Client: What is the target, and where is the binding site?

Consultant: It is a mammalian Ig-like domain-containing protein whose sequence resembles PD-L1. The site combines a face of beta strands with neighbouring helices, including a greasy stretch near the N-terminus. All structures and outcomes here are computed predictions, not laboratory measurements.

Client: The target sequence is: MRIFAVFIFTIYWHLLNAFTVTVPKDLYVVEYGSNMTIECKFPVEKQLDLASLIVYWEMEDKNIIQFVHGEEDLKVQHSNYRQRAQLLKDQLSQGNAALQITDVKLQDAGVYRCMISYGGADYKRITVKVNGEWCQRLESMEASLQQRTCKSQKPIKGSSSKNKKAAFKETELFQRKRKHLPGNNF

The starting design, a helical minibinder of 63 residues, is: DREDRAMFNELIRAAKRAKTAKTAWILLWFTKLFMRNSPGLSARQKRILKRIKQRLKRIIESD

Predicted complex (target, then binder):
């Protein structure tokens, strides 16, 4: 198959040439329920040759993306990522193998690996942390559902009386004032 | 199938020569890809490829 021809060439080329995947960031801290895009860069000189390209994204033992010669193989995609993960194919010609995951879950936290084969082969690691505690500290949260969503609206505090708005008063658990997710993890 | 036999043999040879974690990771990915796309592998061939994967994982862990 053409996959295996590329495989043999990649192994030989890897031994003879320096092919390097780089990452702009090796750590992402994202909010539960948000979307994230994590990136691995590879060299493309002029026009991308899809026939030579393999992009593989995985998280631990879970396959997310297997992109071979211009086609994704969704049969091997782990069910956790079905309909939530895509490779941004329009960025491949610029040497960016970007993985987008929508509606980020707590179980999406962990170590991701991208492997790229394109004349040579290399891989890189990216750590993803998912902040769920910040959602429970939002100024207005639906407290009974806080483990399910990061963007709570109202405090659950029972001191809300008739005729008044969801109070800023329920702040013992709610505080949202971040530009980054400071290392407030577990 | 002749292509699959050639790839099987080459994976074994490359795995025996692998010395760095980088080479081992790349071979591990290609071994997994080959097993997924080669449904005609015999039980013996599958066992050999599983041992190759274990060898590659040991190289990765020793780095």
């Amino acid at each position: 198959m053409r996959i295996f021809a590329v495989f043999i060439f990649t192994i030989y080329w890897h031994l003879l040439n320096a092919f390097t995947v780089t990452v702009p960031k090796d750590l992402y801290v994202v909010e539960y329920g948000s979307n994230m895009t994590i990136e691995c860069k590879f060299p493309v000189e002029k026009q991308l040759d899809l026939a030579s390209l393999i992009v593989y994204w995985e998280m631990e033992d879970k396959n997310i993306i297997q992109f071979v010669h211009g086609e994704e193989d969704l049969k091997v995609q782990h069910s956790n990522y079905r309909q939530r993960a895509q490779l941004l194919k329009d960025q491949l010609s610029q040497g960016n193998a970007a993985l987008q995951i929508t509606d980020v879950k707590l179980q999406d936290a962990g170590v991701y690996r991208c492997m790229i084969s394109y004349g040579g082969a290399d891989y890189k690691r990216i750590t993803v942390k998912v902040n769920g505690e910040w959602c429970q500290r939002l100024e207005s949260m639906e407290a009974s559902l806080q483990q399910r969503t990061c963007k709570s609206q109202k405090p659950i505090k029972g001191s809300s009386s008739k005729n008044k708005k969801a109070a800023f008063k329920e702040t013992e658990l709610f505080q949202r004032k971040r530009k980054h997710l400071p290392g407030n993890n577990f | 199938d002749r292509e699959d036999r050639a790839m099987f043999n080459e994976l074994i040879r490359a795995a025996k020569r692998a010395k760095t974690a980088k080479t081992a990771w790349i071979l591990l990915w290609f071994t997994k890809l080959f097993m997924r796309n080669s449904p005609g592998l015999s039980a013996r061939q599958k066992r050999i490829l599983k041992r190759i994967k274990q060898r590659l994982k040991r190289i990765i862990e020793s780095d």

Every mutation is in the binder, and each mutant is compared with the reference, the best design so far. Suppose someone swaps in p.Leu28Lys and p.Phe30Gln. Is that an upgrade?

Consultant: No, a predicted downgrade. Both sit in the binder's second helix, where Leu28 has no steady partner and Phe30 lies against target Phe7 and Thr10. The mutant has no reliable placement. Losing the aromatic contact may matter in this setting, but the two effects cannot be separated.

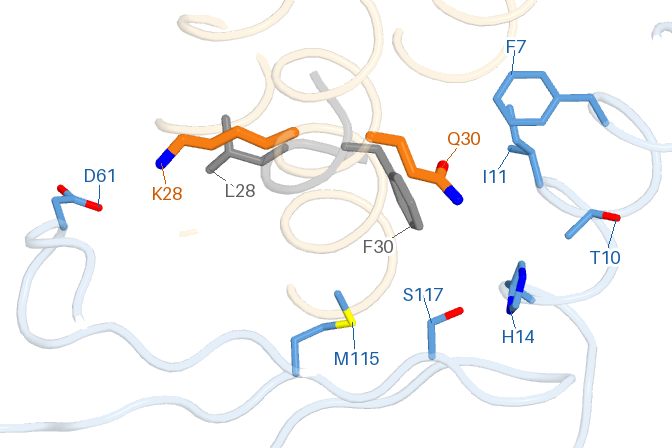
The sites of p.Phe30Gln and p.Leu28Lys near target Phe7, Thr10 and Asp61, with old side chains gray, new ones orange and target residues blue. These views use one predicted model apiece and draw its polar contacts as dashes; some don't hold up in repeat predictions, and the text doesn't count them.

Client: Should p.Leu27Met, p.Trp29Met and p.Lys32Asn go into affinity maturation?

Consultant: No; they are predicted to undermine binding badly. In the reference, Leu27 meets target Ile11, Trp29 covers target Tyr56 and Met115, and Lys32 forms a salt bridge with target Glu58. Removing a ring and a charge together may be too much, and no convincing complex emerges.

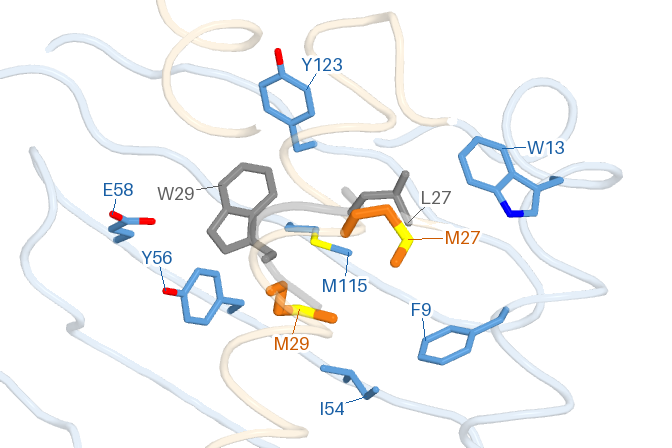
A close-up of p.Trp29Met and p.Leu27Met, with target residues including Ile54, Tyr56 and Met115.

Client: Say what p.Met7Ile does to the interaction.

Consultant: It is expected to loosen it, leaving the binder's position uncertain. Met7, in the first helix, nestles among target Phe4, Phe7 and Ile8. Isoleucine is also hydrophobic, but shorter and branched near the backbone, so it probably fits that patch less well.

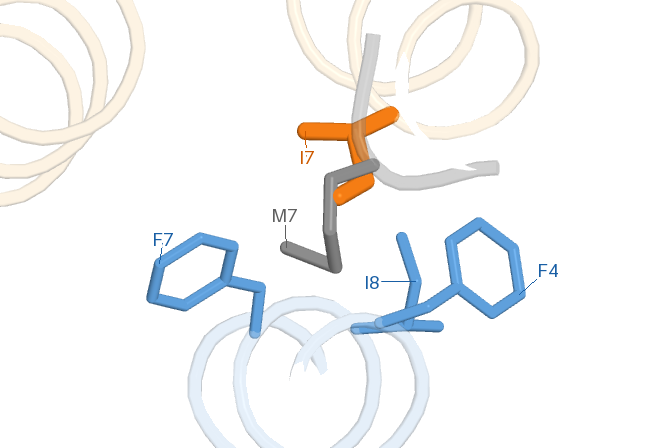
The p.Met7Ile site beside target Phe4, Phe7 and Ile8.

Client: Predict the consequence of p.Glu10Ile, p.Lys22Ala and p.Lys32Arg for target engagement.

Consultant: Much weaker predicted engagement, with no dependable arrangement. Binder Glu10 rests on target Ile8, while Lys22 and Lys32 pair with target Asp122 and Glu58 respectively. Arginine keeps its position positive, but alanine cannot form a salt bridge. That loss is a plausible cause, though it is not isolated.

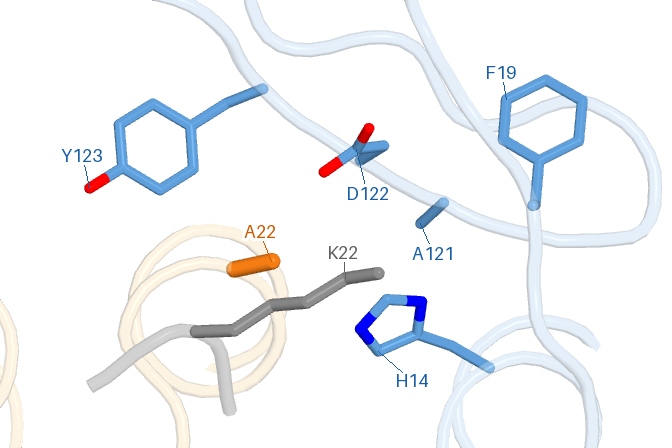
A view of p.Lys22Ala with target His14, Asp122 and Tyr123.

Client: Would p.Ala21Gly with p.Trp29Phe be an upgrade?

Consultant: Yes, a predicted upgrade, and this mutant becomes the reference. Binder position 21 only grazes target Tyr123, before and after. Phe29 keeps the tryptophan's contacts with target Tyr56 and Met115 and adds Ile54. The binder shifts, bringing its Ile26 onto target Asp122 and Tyr123, although its Lys32 loses the salt bridge to target Glu58. The smaller ring may seat better on the strands, but the glycine could also contribute.

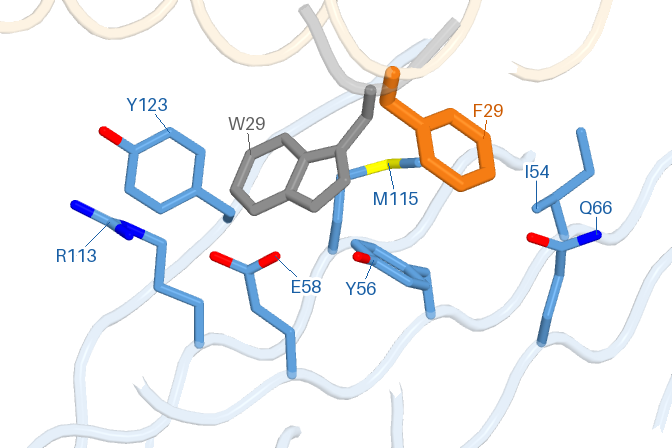
The p.Trp29Phe site among target Ile54, Tyr56 and Met115.

Client: Should p.Phe29Met and p.Leu33Val go forward?

Consultant: No; modelled binding suffers heavily, and the docking becomes unreliable. Phe29 gives up its flat ring against target Ile54, Tyr56 and Met115. Leu33, which now leans on target Phe7, becomes shorter and less suited to a helix. Either change could be responsible.

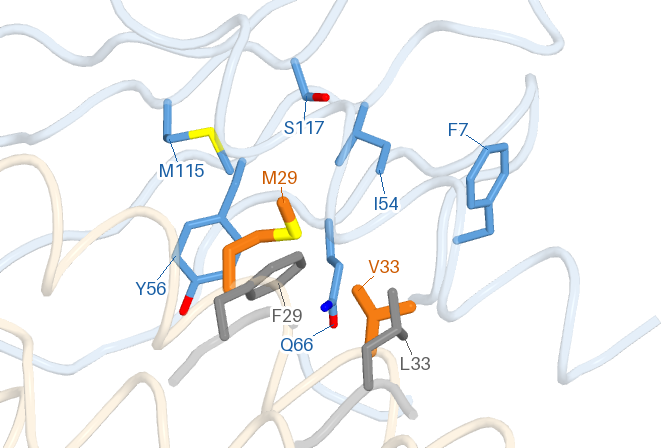
A close-up of p.Phe29Met and p.Leu33Val near target Phe7, Tyr56 and Met115.

Client: What does p.Trp25Ile do to the interaction?

Consultant: It loosens it greatly in the prediction, with no clear bound position. Binder Trp25 spans target Tyr56, Glu58, Arg113, Met115 and Tyr123. A short, branched side chain probably lacks the reach to cover that stretch of the strand face.

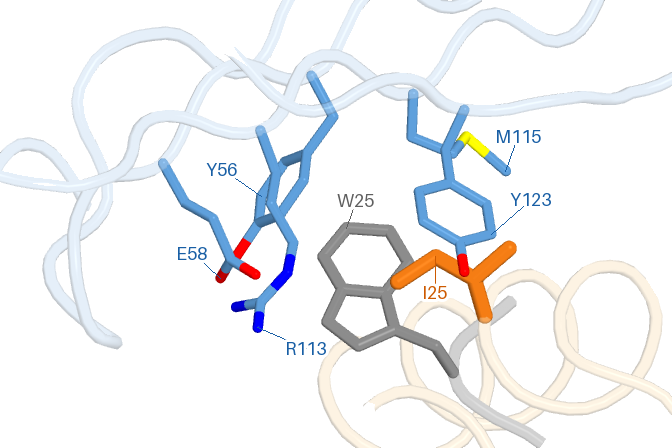
The p.Trp25Ile site facing target Tyr56, Glu58, Arg113, Met115 and Tyr123.

Client: And the consequence of p.Leu27Val for engagement?

Consultant: Much weaker engagement is expected, and the complex is poorly defined. Binder Leu27 sits against target Ile11. Valine may fall short of that partner, and its lower preference for helices could add to the cost.

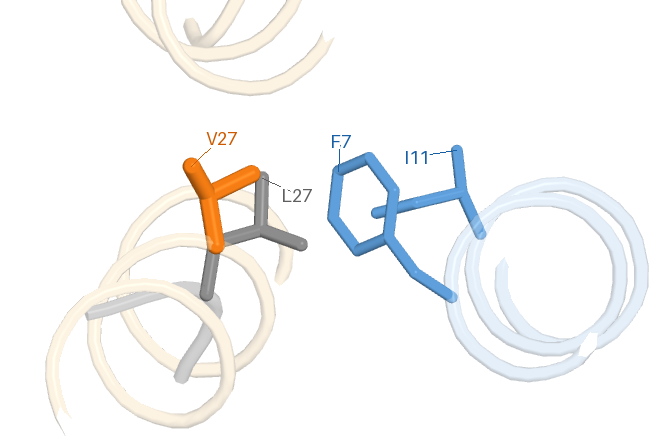
A view of p.Leu27Val beside target Phe7 and Ile11.

Client: Suppose someone swaps in p.Ala14Tyr, p.Thr23Ser and p.Phe29Ser. Is that an upgrade?

Consultant: No, a large predicted downgrade, without a trustworthy placement. Binder Ala14 only brushes target Ile11, and Thr23 is similarly marginal at target His14 and Leu15. A small polar serine at 29 would leave the hydrophobic strand patch uncovered, making it my main suspect, though the bulky tyrosine might also crowd the interface.

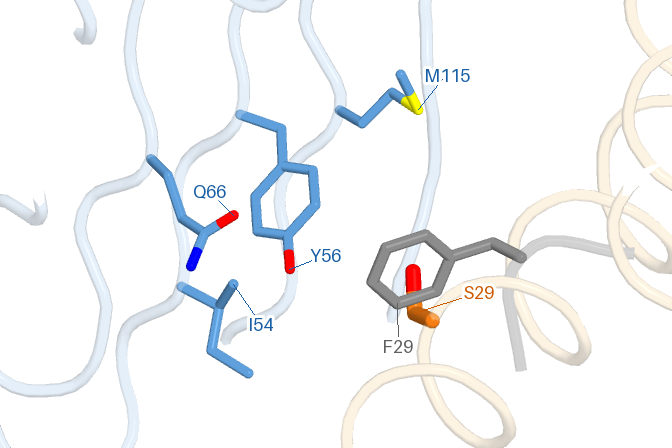
The p.Phe29Ser site opposite target Ile54, Tyr56, Gln66 and Met115.

Client: Should p.Ala14Phe and p.Lys22Met go into affinity maturation?

Consultant: No; they appear to damage predicted binding severely, and no reliable complex forms. Binder Lys22 makes a salt bridge with target Asp122 and a hydrogen bond to the backbone of target Tyr123. Methionine removes its possible repulsion with target Lys124 but cannot replace those bonds. The added ring at 14, near target Ile11, may share the blame.

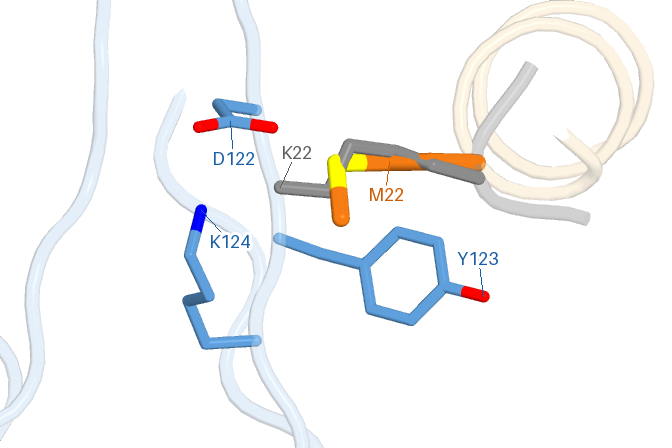
A close-up of p.Lys22Met with target Asp122, Tyr123 and Lys124.

Client: Say what p.Asp4Leu, p.Trp25Leu and p.Leu33His do to the interaction.

Consultant: They loosen it sharply in the model, leaving the placement unresolved. Binder Asp4 hardly reaches target Phe4, so the other changes seem likelier causes. Leucine may be too short for Trp25's span from target Tyr56 to Tyr123, and histidine offers target Phe7 a more polar partner than Leu33.

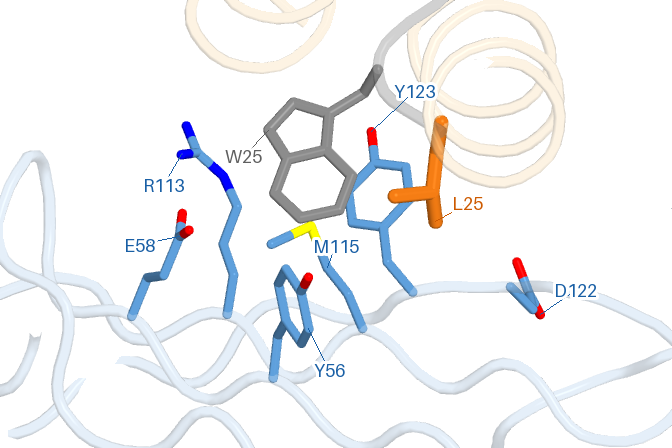
The p.Trp25Leu site near target Tyr56, Arg113, Met115 and Tyr123.

Client: Predict the consequence of p.Phe29Leu and p.Phe30Gln.

Consultant: Far weaker predicted engagement, with no settled binding mode. Binder Phe29 covers target Ile54, Tyr56 and Met115, while Phe30 links target Ile54 with Phe7 and Thr10. Losing adjacent rings at once may strip too much hydrophobic surface from the middle of the interface.

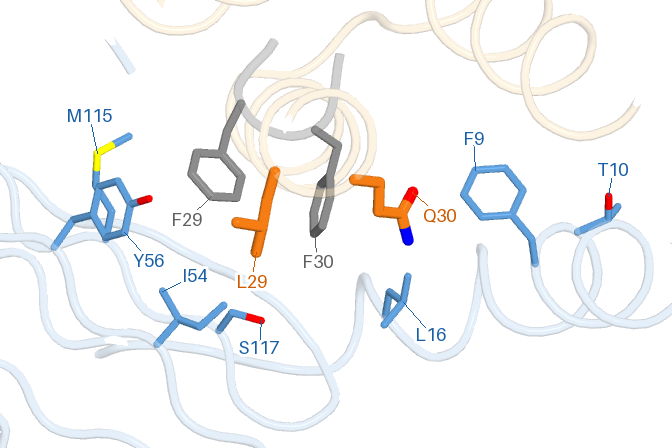
A view of p.Phe30Gln and p.Phe29Leu with target Thr10, Ile54, Tyr56 and Met115.

Client: Would p.Leu33Tyr be an upgrade?

Consultant: Yes, a predicted upgrade, and it joins the reference. Leu33 touches target Phe7; tyrosine keeps that contact and reaches target Ile3, Phe4, Gln66 and Val68. The larger ring seems to bridge the target's N-terminal helix and its strands. Elsewhere, binder Thr23 gains a hydrogen bond to target His14.

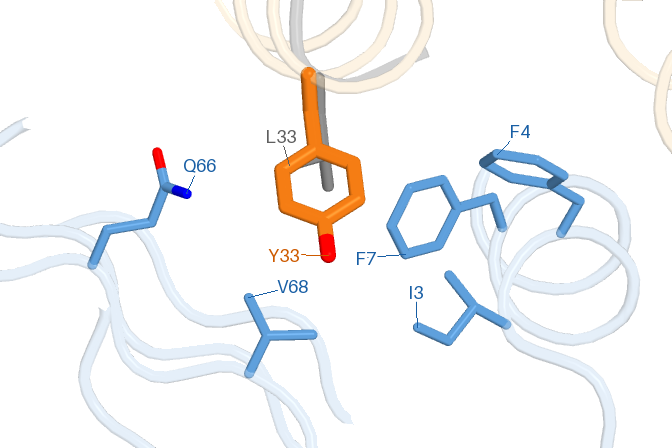
The p.Leu33Tyr site among target Ile3, Phe4, Phe7, Gln66 and Val68.

Client: Should p.Ile26Trp and p.Phe34Trp go forward?

Consultant: No; they are expected to undermine binding greatly, and the fit becomes uncertain. Binder Ile26 tucks against target Met115, Ala121, Asp122 and Tyr123, while Phe34 meets target Phe4. Tryptophan may be too bulky at one or both positions.

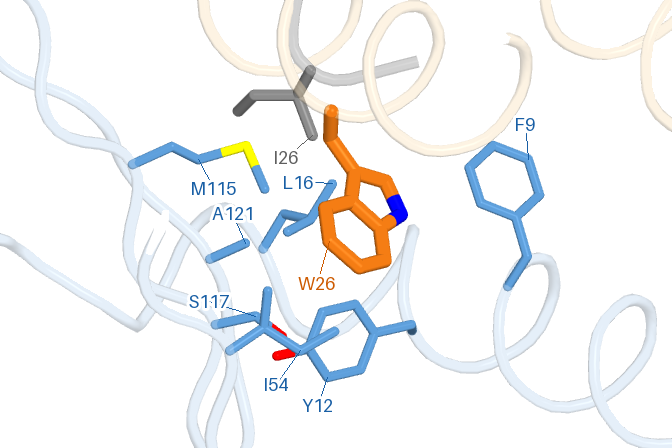
A close-up of p.Ile26Trp near target Ile54, Met115 and Ala121.

Client: What do p.Trp25Met, p.Leu28Lys and p.Phe30Gln do to the interaction?

Consultant: They are predicted to tighten it, giving a new reference. Met25 retains the tryptophan's partners, perhaps because its long, flexible chain reaches where isoleucine and leucine cannot. Lys28 turns an idle position into salt bridges with target Glu58 and Asp61. Gln30 gives up target Thr10 and Ile54, stays against Phe7 and Ile11, and hydrogen-bonds to the Phe7 backbone. As the binder shifts, its Lys32 gains a salt bridge to target Asp61 and hydrogen bonds to target Tyr56 and Asn63.

The same Lys28 and Gln30 fare worse in the starting design, so their value seems to depend on context. Met25 or the previously retained mutations may make the difference.

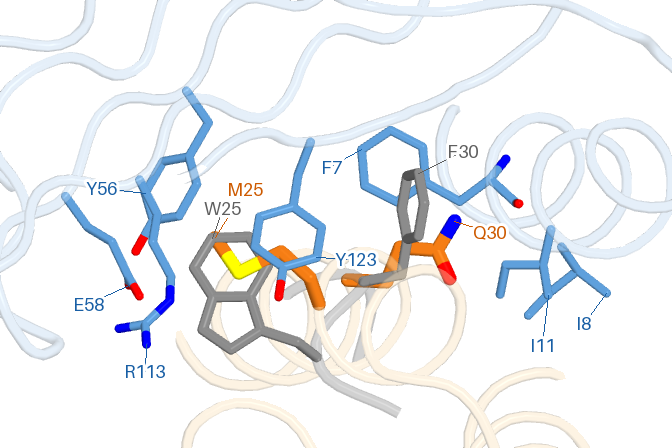
A view of p.Trp25Met and p.Phe30Gln with target Phe7, Ile11, Tyr56, Glu58 and Tyr123.

Client: Predict the consequence of p.Arg2Gly and p.Ile12Val for engagement.

Consultant: Essentially no predicted change, so the reference stays. Neither position in the binder's first helix holds a steady target contact, before or after. Binder Tyr33 loses touch with target Phe4, at no evident cost.

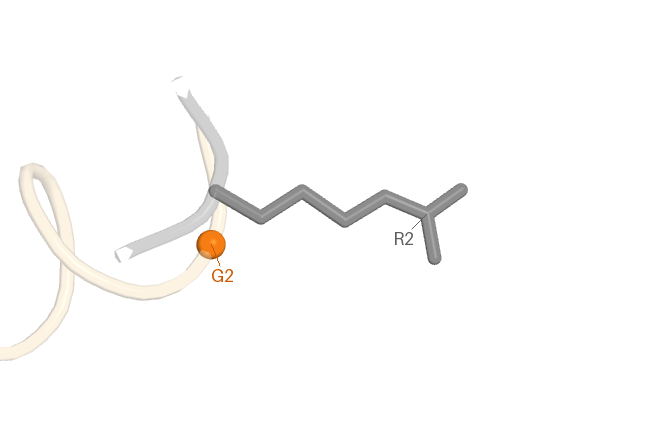
The p.Arg2Gly site, with no target residue close enough to be drawn.

Client: Which design comes out best overall?

Consultant: The one carrying p.Ala21Gly, p.Trp25Met, p.Leu28Lys, p.Trp29Phe, p.Phe30Gln and p.Leu33Tyr. It is predicted to bind far better than the start, with a confidently modelled interface. Its sequence is: DREDRAMFNELIRAAKRAKTGKTAMILKFQTKYFMRNSPGLSARQKRILKRIKQRLKRIIESD

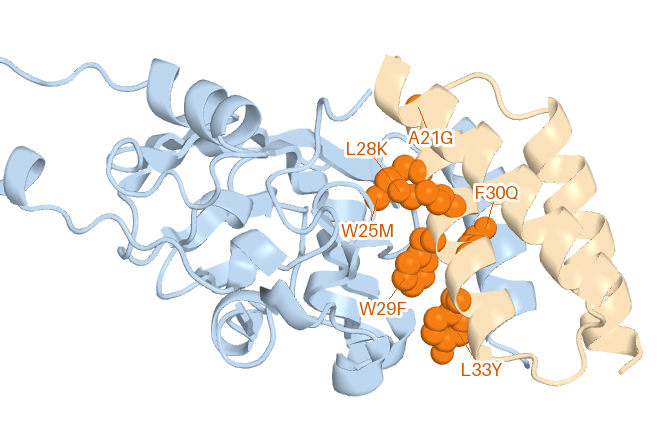
The whole final complex, with the target pale blue, the binder pale orange and side chains that differ from the start as orange spheres.

Client: So what does this target want from a binder?

Consultant: The predictions favor a helix that engages both the target's strands and its N-terminal helix. On the strands, they favor an aromatic ring at binder position 29 over target Ile54, Tyr56 and Met115, a long side chain at 25 reaching target Arg113 and Tyr123, and the existing isoleucine at 26. Against the target's helix, they favor methionine at 7, leucine at 27 and tyrosine at 33, while glutamine can serve at 30 in a suitable background.

Around that core, the best design places lysines near the target's acidic residues: binder position 22 by Asp122, and 28 and 32 by Glu58 and Asp61.

The clearest things to avoid are shorter, beta-branched replacements at 7, 25 and 27, each unfavorable alone. The predictions also argue against losing the ring at 29, removing the charge at 22, or adding bulk at 14, 26 and 34, though that evidence comes only from combined mutations.